A nanobody against an HTH gntR-type domain-containing protein

A single glutamate stands out on this target, approached by all three CDRs of the starting nanobody. The target is an HTH gntR-type domain-containing protein from Actinomycetes.

Target sequence: MVEWTGRFAYKQVADDLRRRIAAGEFAETGQLPSLAQLQEKYGATVTVARAAINQLKADGLAVSHQGKGAFLTPNAGRAAQLADPAAAVTELREEVEKLRSEVGDLRRRVAVLEGD

Starting nanobody: DVQLVESGGGLVQPGGSLRLSCAASGRTSSIKITGWFRQAPGKAREFVVAINRNGFTFDAVSLEGRFTISRDNAKNTVYLQINSLRPEDTAVYYCASRRPSEGYSAYDEGRWDYWGQGTLVTVSS

Folding the sequences together gives this model.
């Protein structure tokens, strides 16, 4: 059950789906859940589920195929990851840790050369 | 059971290219997705890229699109093409695969059922 925060419910469902796309949760199928599955998972009406899917389509993350549902576009995972603040923070943290390690190594090498 | 065997690792200069292979054998019909992880010296193992049975791919954004995954269904083999190699790409590269599962994160290595032994890629000047 999704905790509603006074925003439009479809935007909250779309945001959660975008986060799941960024994490690769749909990589096995390349396909978003059906409207029925969205209704069940989120406790949402079909109207809310459809609006959420339409939002993802407008964002370029998915396309519909007649009678077969909504499929992720080839670059959906990368696009969702770049837009996800949590993923961006994680990547920056990893880069900072890498740079700190390199600085630490360089400092040790300089200290040896200076005899300190 | 499924067995995965990586090959194609080796020593390469910066800016070069390398193609890794992952040959699958055994009960491969149960596999929905195959991917690559890597582990640099002193680092945690990290997700690189994956491909499903239908050719849909998902890659880690930090790799800037330099890694391309493809598959040859006739050979039950998945390939990883690595271009514009950098010293930071030095790592042991692992092939992994996963049976049908609920939508777990691709980054969660604990949700990958089968692993190869790894193949070493060394990028040196």
């Amino acid at each position: 059950m999704v905790e509603w925060t006074g925003r439009f419910a479809y935007k909250q469902v779309a945001d959660d789906l975008r986060r799941r796309i960024a994490a690769g949760e749909f990589a096995e199928t390349g396909q978003l859940p059906s409207l029925a599955q969205l209704q069940e998972k989120y406790g949402a009406t079909v109207t809310v589920a459809r609006a959420a899917i339409n939002q993802l389509k407008a964002d370029g993350l998915a396309v519909s195929h007649q009678g077969k549902g909504a499929f992720l576009t080839p670059n959906a995972g990368r696009a969702a990851q770049l837009a996800d603040p949590a993923a961006a923070v994680t990547e920056l943290r990893e880069e900072v840790e890498k740079l700190r390690s390199e600085v630490g190594d360089l400092r040790r090498r300089v200290a040896v050369l200076e005899g300190d | 059971d499924v067995q995965l065997v990586e090959s194609g690792g080796g020593l390469v200069q910066p800016g070069g290219s390398l193609r890794l292979s992952c040959a699958a054998s055994g009960r491969t019909s149960s596999i929905k997705i195959t991917g690559w992880f890597r582990q640099a010296p002193g680092k945690a193992r990290e997700f690189v890229v994956a491909i499903n049975r239908n050719g849909f791919t998902f890659d880690a954004v930090s790799l800037e699109g330099r890694f391309t995954i493809s598959r040859d269904n006739a050979k039950n083999t998945v390939y990883l093409q690595i271009n514009s190699l950098r010293p930071e790409d030095t790592a042991v590269y692992y092939c992994a695969s996963r049976r049908p599962s609920e939508g777990y994160s691709a980054y969660d290595e604990g949700r990958w059922d089968y692993w190869g032994q790894g193949t070493l890629v060394t990028v040196s000047s």

Every structure here is a model, and every verdict on binding is a prediction drawn from it, not a measurement. Numbering runs sequentially along each chain, without an antibody scheme.

That glutamate, target Glu28, meets the nanobody's Lys32, Ile33, Asn52, Arg98 and Ser101. In CDR2, Phe56 rests against target Ala27, Gly30 and Leu72, Phe58 lies between the target's segments around Ala22 and Gly77, and Asp59 pairs with target Arg78. Each round mutates the best nanobody so far, the template.

Round 1. Once Gly103→Lys is made in CDR3, the predicted interaction is severely undermined. The glycine only grazes target Glu25, and the variant has no reliable placement. A lysine near a glutamate sounds attractive, but the loop may need glycine's small size or backbone freedom.

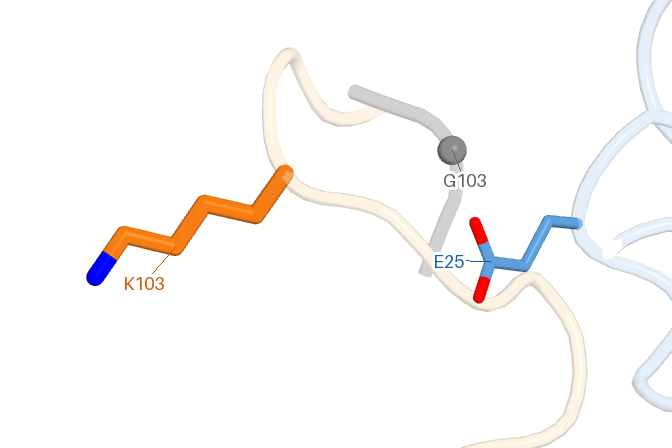
Gly103→Lys overlaid on the template's pose near target Glu25, with the old side chain gray, the new orange and target residues blue. Only one of the repeated predictions is pictured each time, with dashes for its possible hydrogen bonds; a bond that most other predictions lack is treated as absent in the text.

Round 2. With Phe56→Tyr, Phe58→His and Tyr104→Lys, predicted affinity improves over the template. Tyr56 keeps the packing against target Ala27, Gly30 and Leu72. His58 gives up some packing but adds hydrogen bonds to the target's Ala22 backbone and Gln81. Position 104 in CDR3 skims target Gly24 and Glu25 either way. The polar ring at 58 is a plausible contributor, though no mutation is isolated. All three are carried forward.

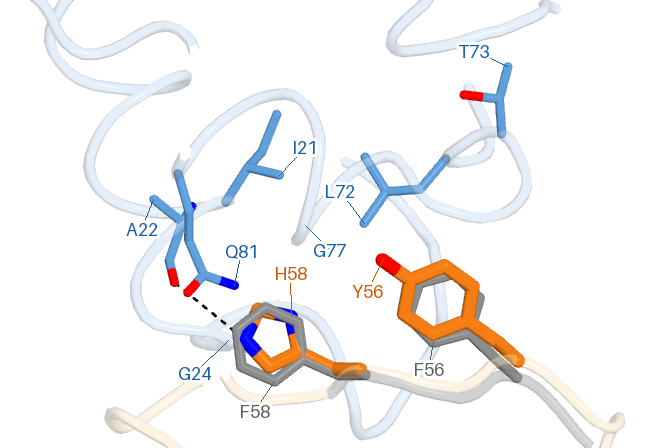
Phe58→His and Phe56→Tyr, with target Ala22, Gly24, Leu72, Gly77 and Gln81.

Round 3. Modelled binding for the Asp59→His variant seems weaker than for the template. The backbone hydrogen bond to target Gln81 survives, but the salt bridge to target Arg78 goes, and framework Val61 loses its hold on target Arg78, Gln81 and Leu82. The negative charge probably secures this edge of the interface, and Asp59 stays.

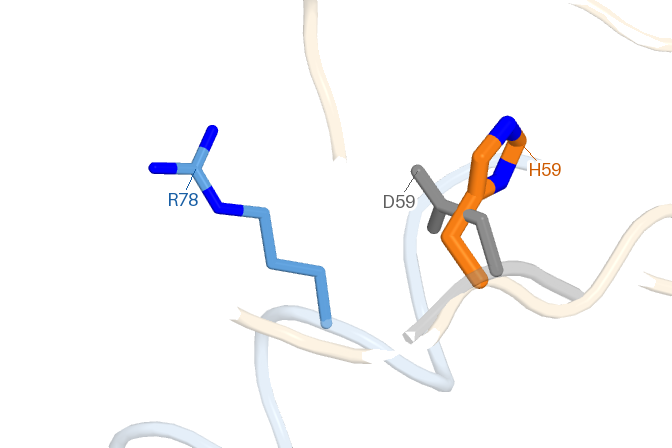
Asp59→His beside target Arg78.

Round 4. Once Tyr56→Trp, Pro100→Val and Ser101→Gly are made, the computed interaction is much weaker. The template's Tyr56 packs by target Leu72, while Pro100 brushes target Glu28 and Ser101 hydrogen-bonds to it. No dependable complex emerges, so excess bulk, a lost hydroxyl and a looser CDR3 all remain suspects.

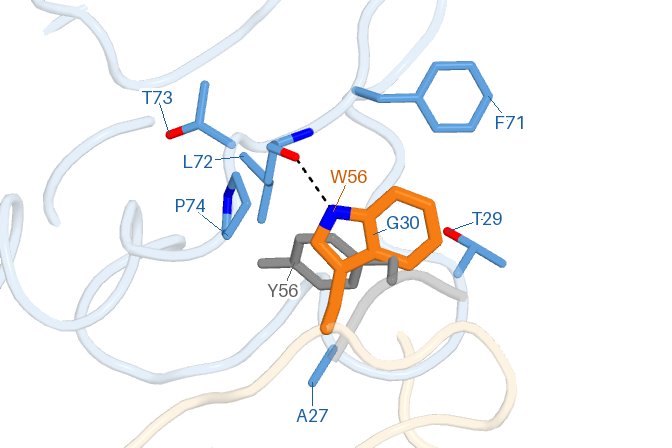
Tyr56→Trp among target Ala27, Gly30, Leu72 and Pro74.

Round 5. For Tyr56→Arg, predicted affinity falls far below the template's. The binding mode becomes uncertain. Target Ala27, Gly30 and Leu72 offer a largely nonpolar surface, which presumably suits a ring better than a flexible, charged chain.

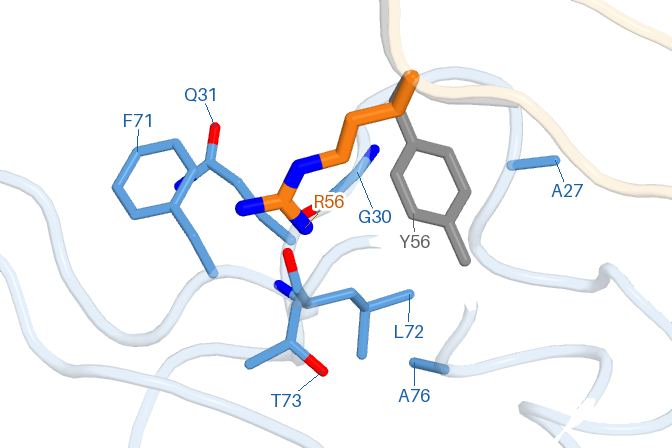
Tyr56→Arg overlaid near target Ala27, Gly30 and Leu72.

Round 6. Binding for the Lys32→Met, Asn52→Gly and Tyr56→Arg variant is predicted to be far weaker. In the template, Lys32 and Asn52 lean on target Glu28, and Asn52 hydrogen-bonds to the target backbone at Glu28 and Thr29. The variant cannot be placed securely, but Arg56 does that alone, so we learn little about the other two.

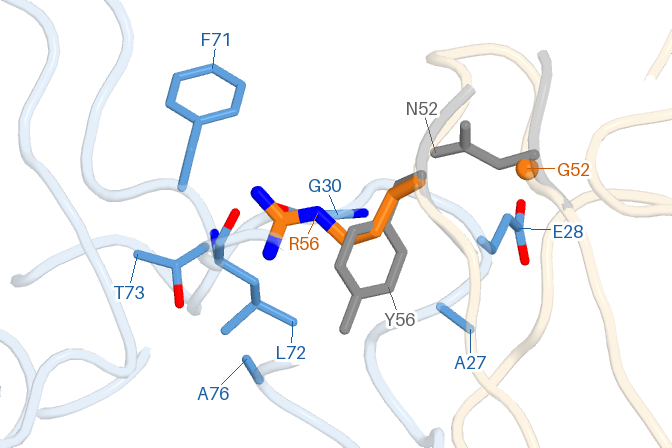
Tyr56→Arg and Asn52→Gly overlaid near target Ala27, Glu28 and Leu72.

Round 7. Once Tyr56→Thr, Pro100→Lys and Lys104→Tyr are made, the modelled interaction deteriorates sharply. The ring against target Leu72 is gone, two lightly contacting CDR3 residues change, and no clear pose remains. Tyr104 is tolerated in the starting design, which points tentatively to the other mutations.

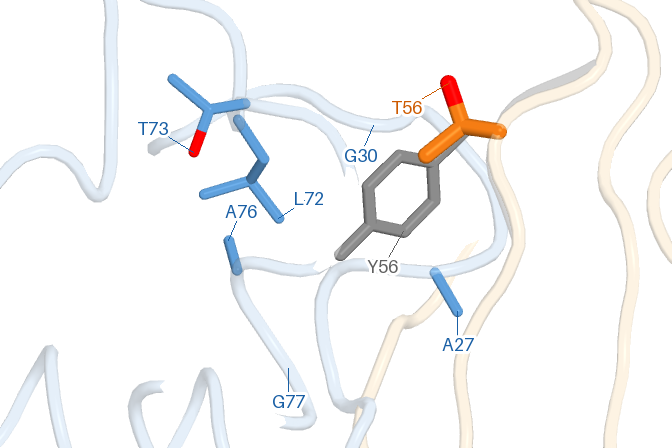
Tyr56→Thr overlaid near target Ala27, Gly30 and Leu72.

Round 8. With Lys32→Tyr in CDR1, expected affinity is greatly diminished. Lysine lies against target Glu28, whereas the tyrosine variant finds no convincing fit. A flexible, positive side chain may suit that acidic neighbour better than a rigid ring.

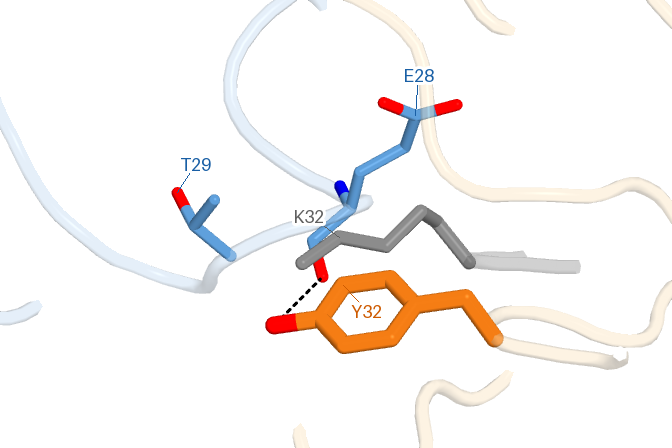
Lys32→Tyr beside target Glu28 and Thr29.

Round 9. Computed binding for the Ile33→Arg variant seems far weaker than for the template. This CDR1 isoleucine packs against target Ala27 and Glu28, and the variant's placement is unresolved. Despite the nearby acid, the spot appears to prefer a compact hydrophobe.

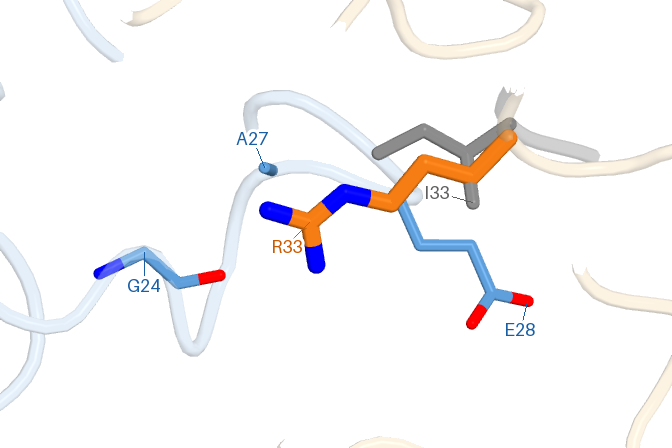
Ile33→Arg overlaid near target Gly24, Ala27 and Glu28.

Round 10. Once Gly110→Ser is made in CDR3, the predicted interaction is strengthened. Neither residue touches the target consistently, and Ser101 even loses a hydrogen bond to target Glu28, so the contacts do not explain the gain. Ser110 joins the template.

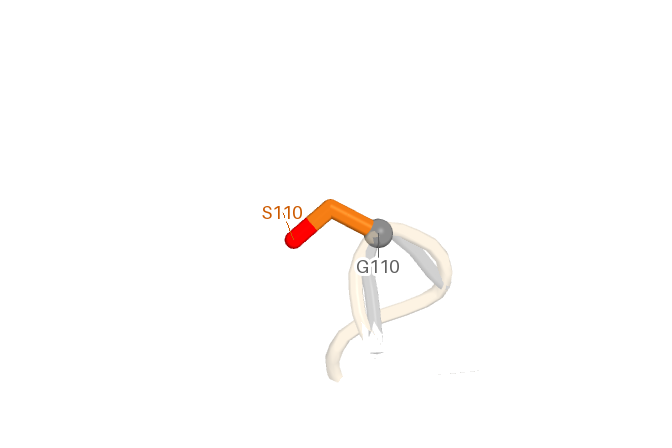
Gly110→Ser, with no target residue close enough to draw.

Round 11. For Tyr56→Thr alone, modelled affinity drops steeply. No trustworthy pose is found, even without the accompanying mutations of round 7. Threonine is probably too short to cover target Ala27, Gly30 and Leu72 as phenylalanine and tyrosine do.

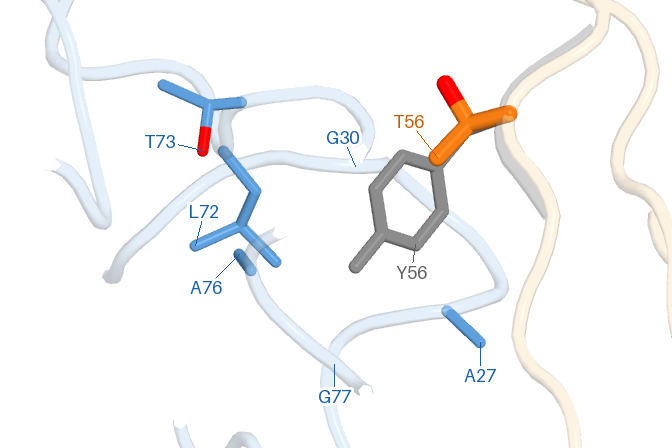
Tyr56→Thr overlaid beside target Ala27, Gly30, Leu72 and Thr73.

Round 12. Predicted binding for the Glu102→Gln variant seems about level with the template. This CDR3 glutamate has no lasting contact, and glutamine merely brushes target Glu28. The charge appears to matter little here, and the template keeps Glu102.

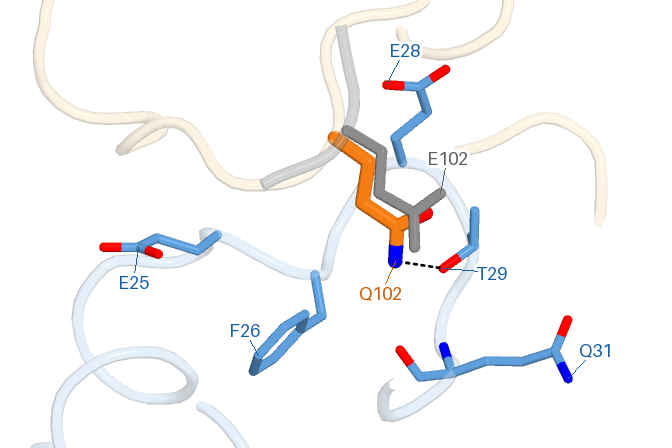
Glu102→Gln with target Glu25, Glu28 and Thr29.

Round 13. Once Ile33→Tyr, Tyr56→Val and Asp59→Pro are made, the computed interaction is badly undermined. Two residues that pack against target Ala27 change, and the acid that pairs with target Arg78 disappears. The complex is poorly defined, and the blame cannot be apportioned.

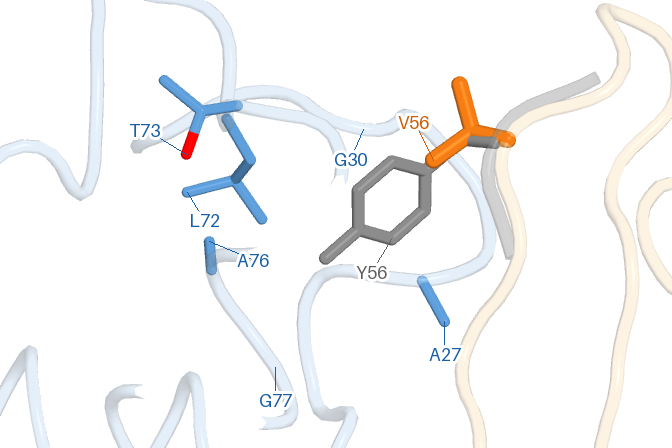
Tyr56→Val overlaid near target Ala27, Gly30 and Leu72.

Round 14. With Tyr56→Pro, Arg99→Leu and Pro100→Arg, predicted affinity is much reduced. Arg99 and Pro100 only skim target Glu28, while Tyr56 packs firmly by target Leu72. The variant has no settled pose, and either the missing ring or altered loop shapes could be responsible.

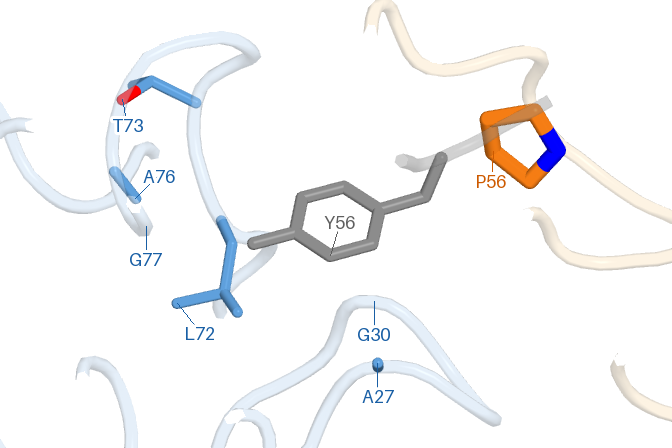
Tyr56→Pro overlaid near target Ala27, Gly30 and Leu72.

Round 15. Modelled binding for the Ile33→Asn variant seems far weaker. The packing against target Ala27 and Glu28 gives way to an uncertain placement. Asparagine is much closer to isoleucine in size than arginine is, so the shared problem is probably lost hydrophobic character.

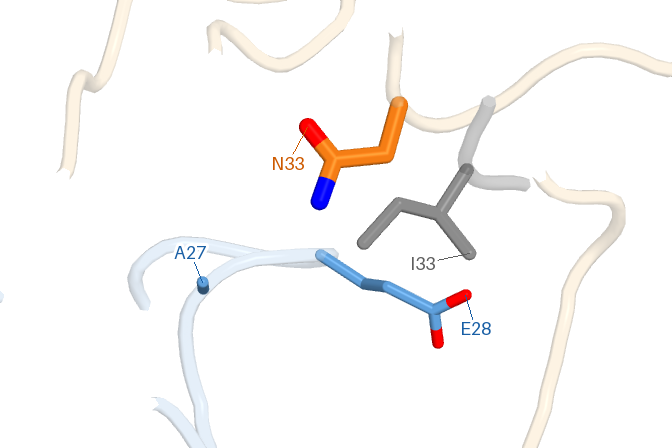
Ile33→Asn beside target Ala27 and Glu28.

Round 16. Once His58→Leu is made, the predicted interaction weakens drastically. Histidine nestles against target Ala22, Gly24 and Gly77, with hydrogen bonds that leucine cannot make, and the variant lacks a credible pose. Phenylalanine sits here without those bonds, however, so a flat ring may be the basic requirement.

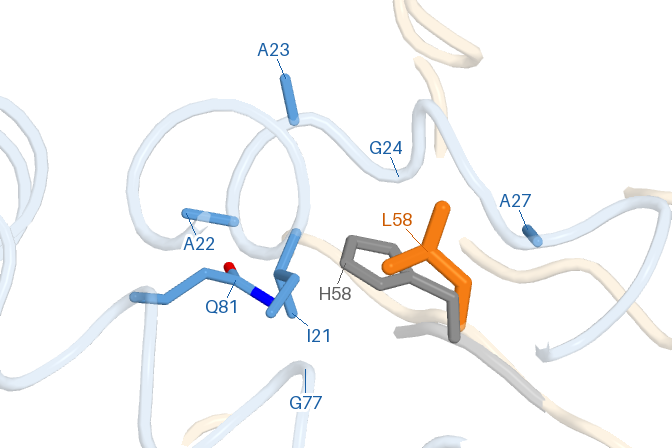
His58→Leu overlaid among target Ala22, Gly24, Gly77 and Gln81.

Round 17. For Pro100→Arg, Ser101→Thr and Gly103→Leu, expected affinity lies far below the template's. The original residues touch target Glu28 or Glu25 only lightly, yet the variant cannot be positioned reliably. As in round 1, replacing Gly103 may distort CDR3, though its effect is not separated here.

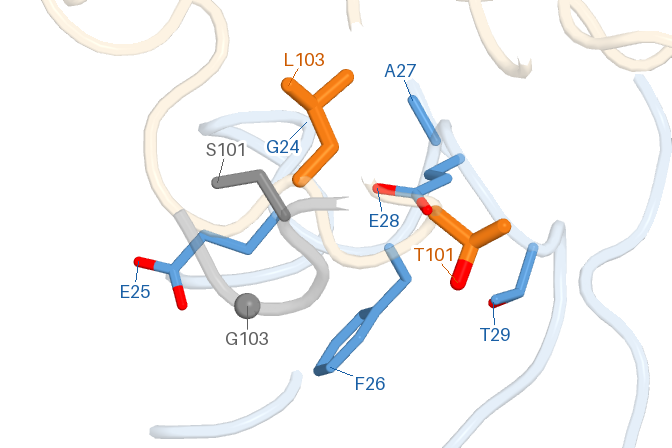
Gly103→Leu and Ser101→Thr overlaid near target Glu25 and Glu28.

Round 18. Predicted binding for the Ala106→Val variant seems stronger than for the template. Both CDR3 residues make a main-chain hydrogen bond with target Ala23 and pack against target Gly24, while Ile33 now loses its contact with target Glu28. Valine may fill the space over the glycine better, but the contacts do not establish why. Val106 is kept.

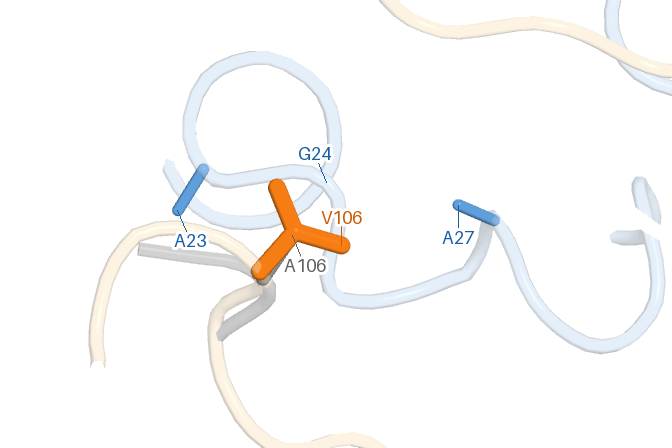
Ala106→Val with target Ala23, Gly24 and Ala27.

The best design combines Phe56→Tyr, Phe58→His, Tyr104→Lys, Ala106→Val and Gly110→Ser, and is predicted to bind far better than the start, with a confidently modelled interface.

Final nanobody: DVQLVESGGGLVQPGGSLRLSCAASGRTSSIKITGWFRQAPGKAREFVVAINRNGYTHDAVSLEGRFTISRDNAKNTVYLQINSLRPEDTAVYYCASRRPSEGKSVYDESRWDYWGQGTLVTVSS

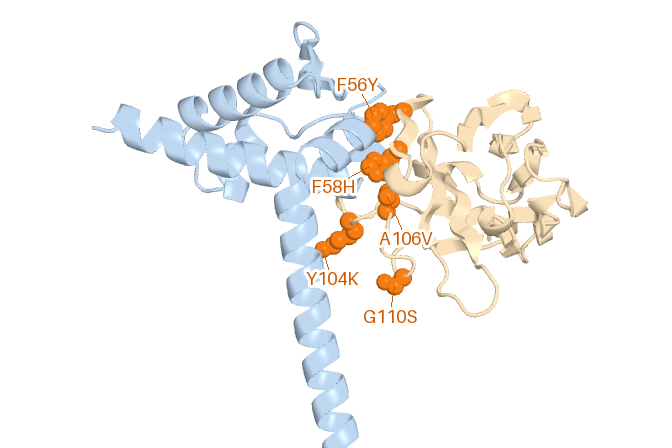
The whole final complex, with the target pale blue, the nanobody pale orange and the mutated side chains as orange spheres.

The predictions favor a binder anchored through CDR2: a six-membered aromatic ring at 56 over target Ala27, Gly30 and Leu72, a flat ring at 58, where histidine can hydrogen-bond to the target's Ala22 backbone, and an acid at 59 facing target Arg78, with Val61 packed alongside. In CDR1 they favor lysine at 32 and hydrophobic isoleucine at 33. Target Glu28 is held in the best model by Lys32, Asn52 and Ser101, without the starting salt bridge from Arg98.

In CDR3 they favor glycine at 103, valine at 106 against target Gly24, and serine at 110, with Ser105 and Tyr107 hydrogen-bonding to target Ala23 and Gln81 respectively. They argue against removing either CDR2 ring, losing the charge at 59, putting a polar side chain at 33, or adding positive charge at 33 or 103 simply because a target glutamate is near.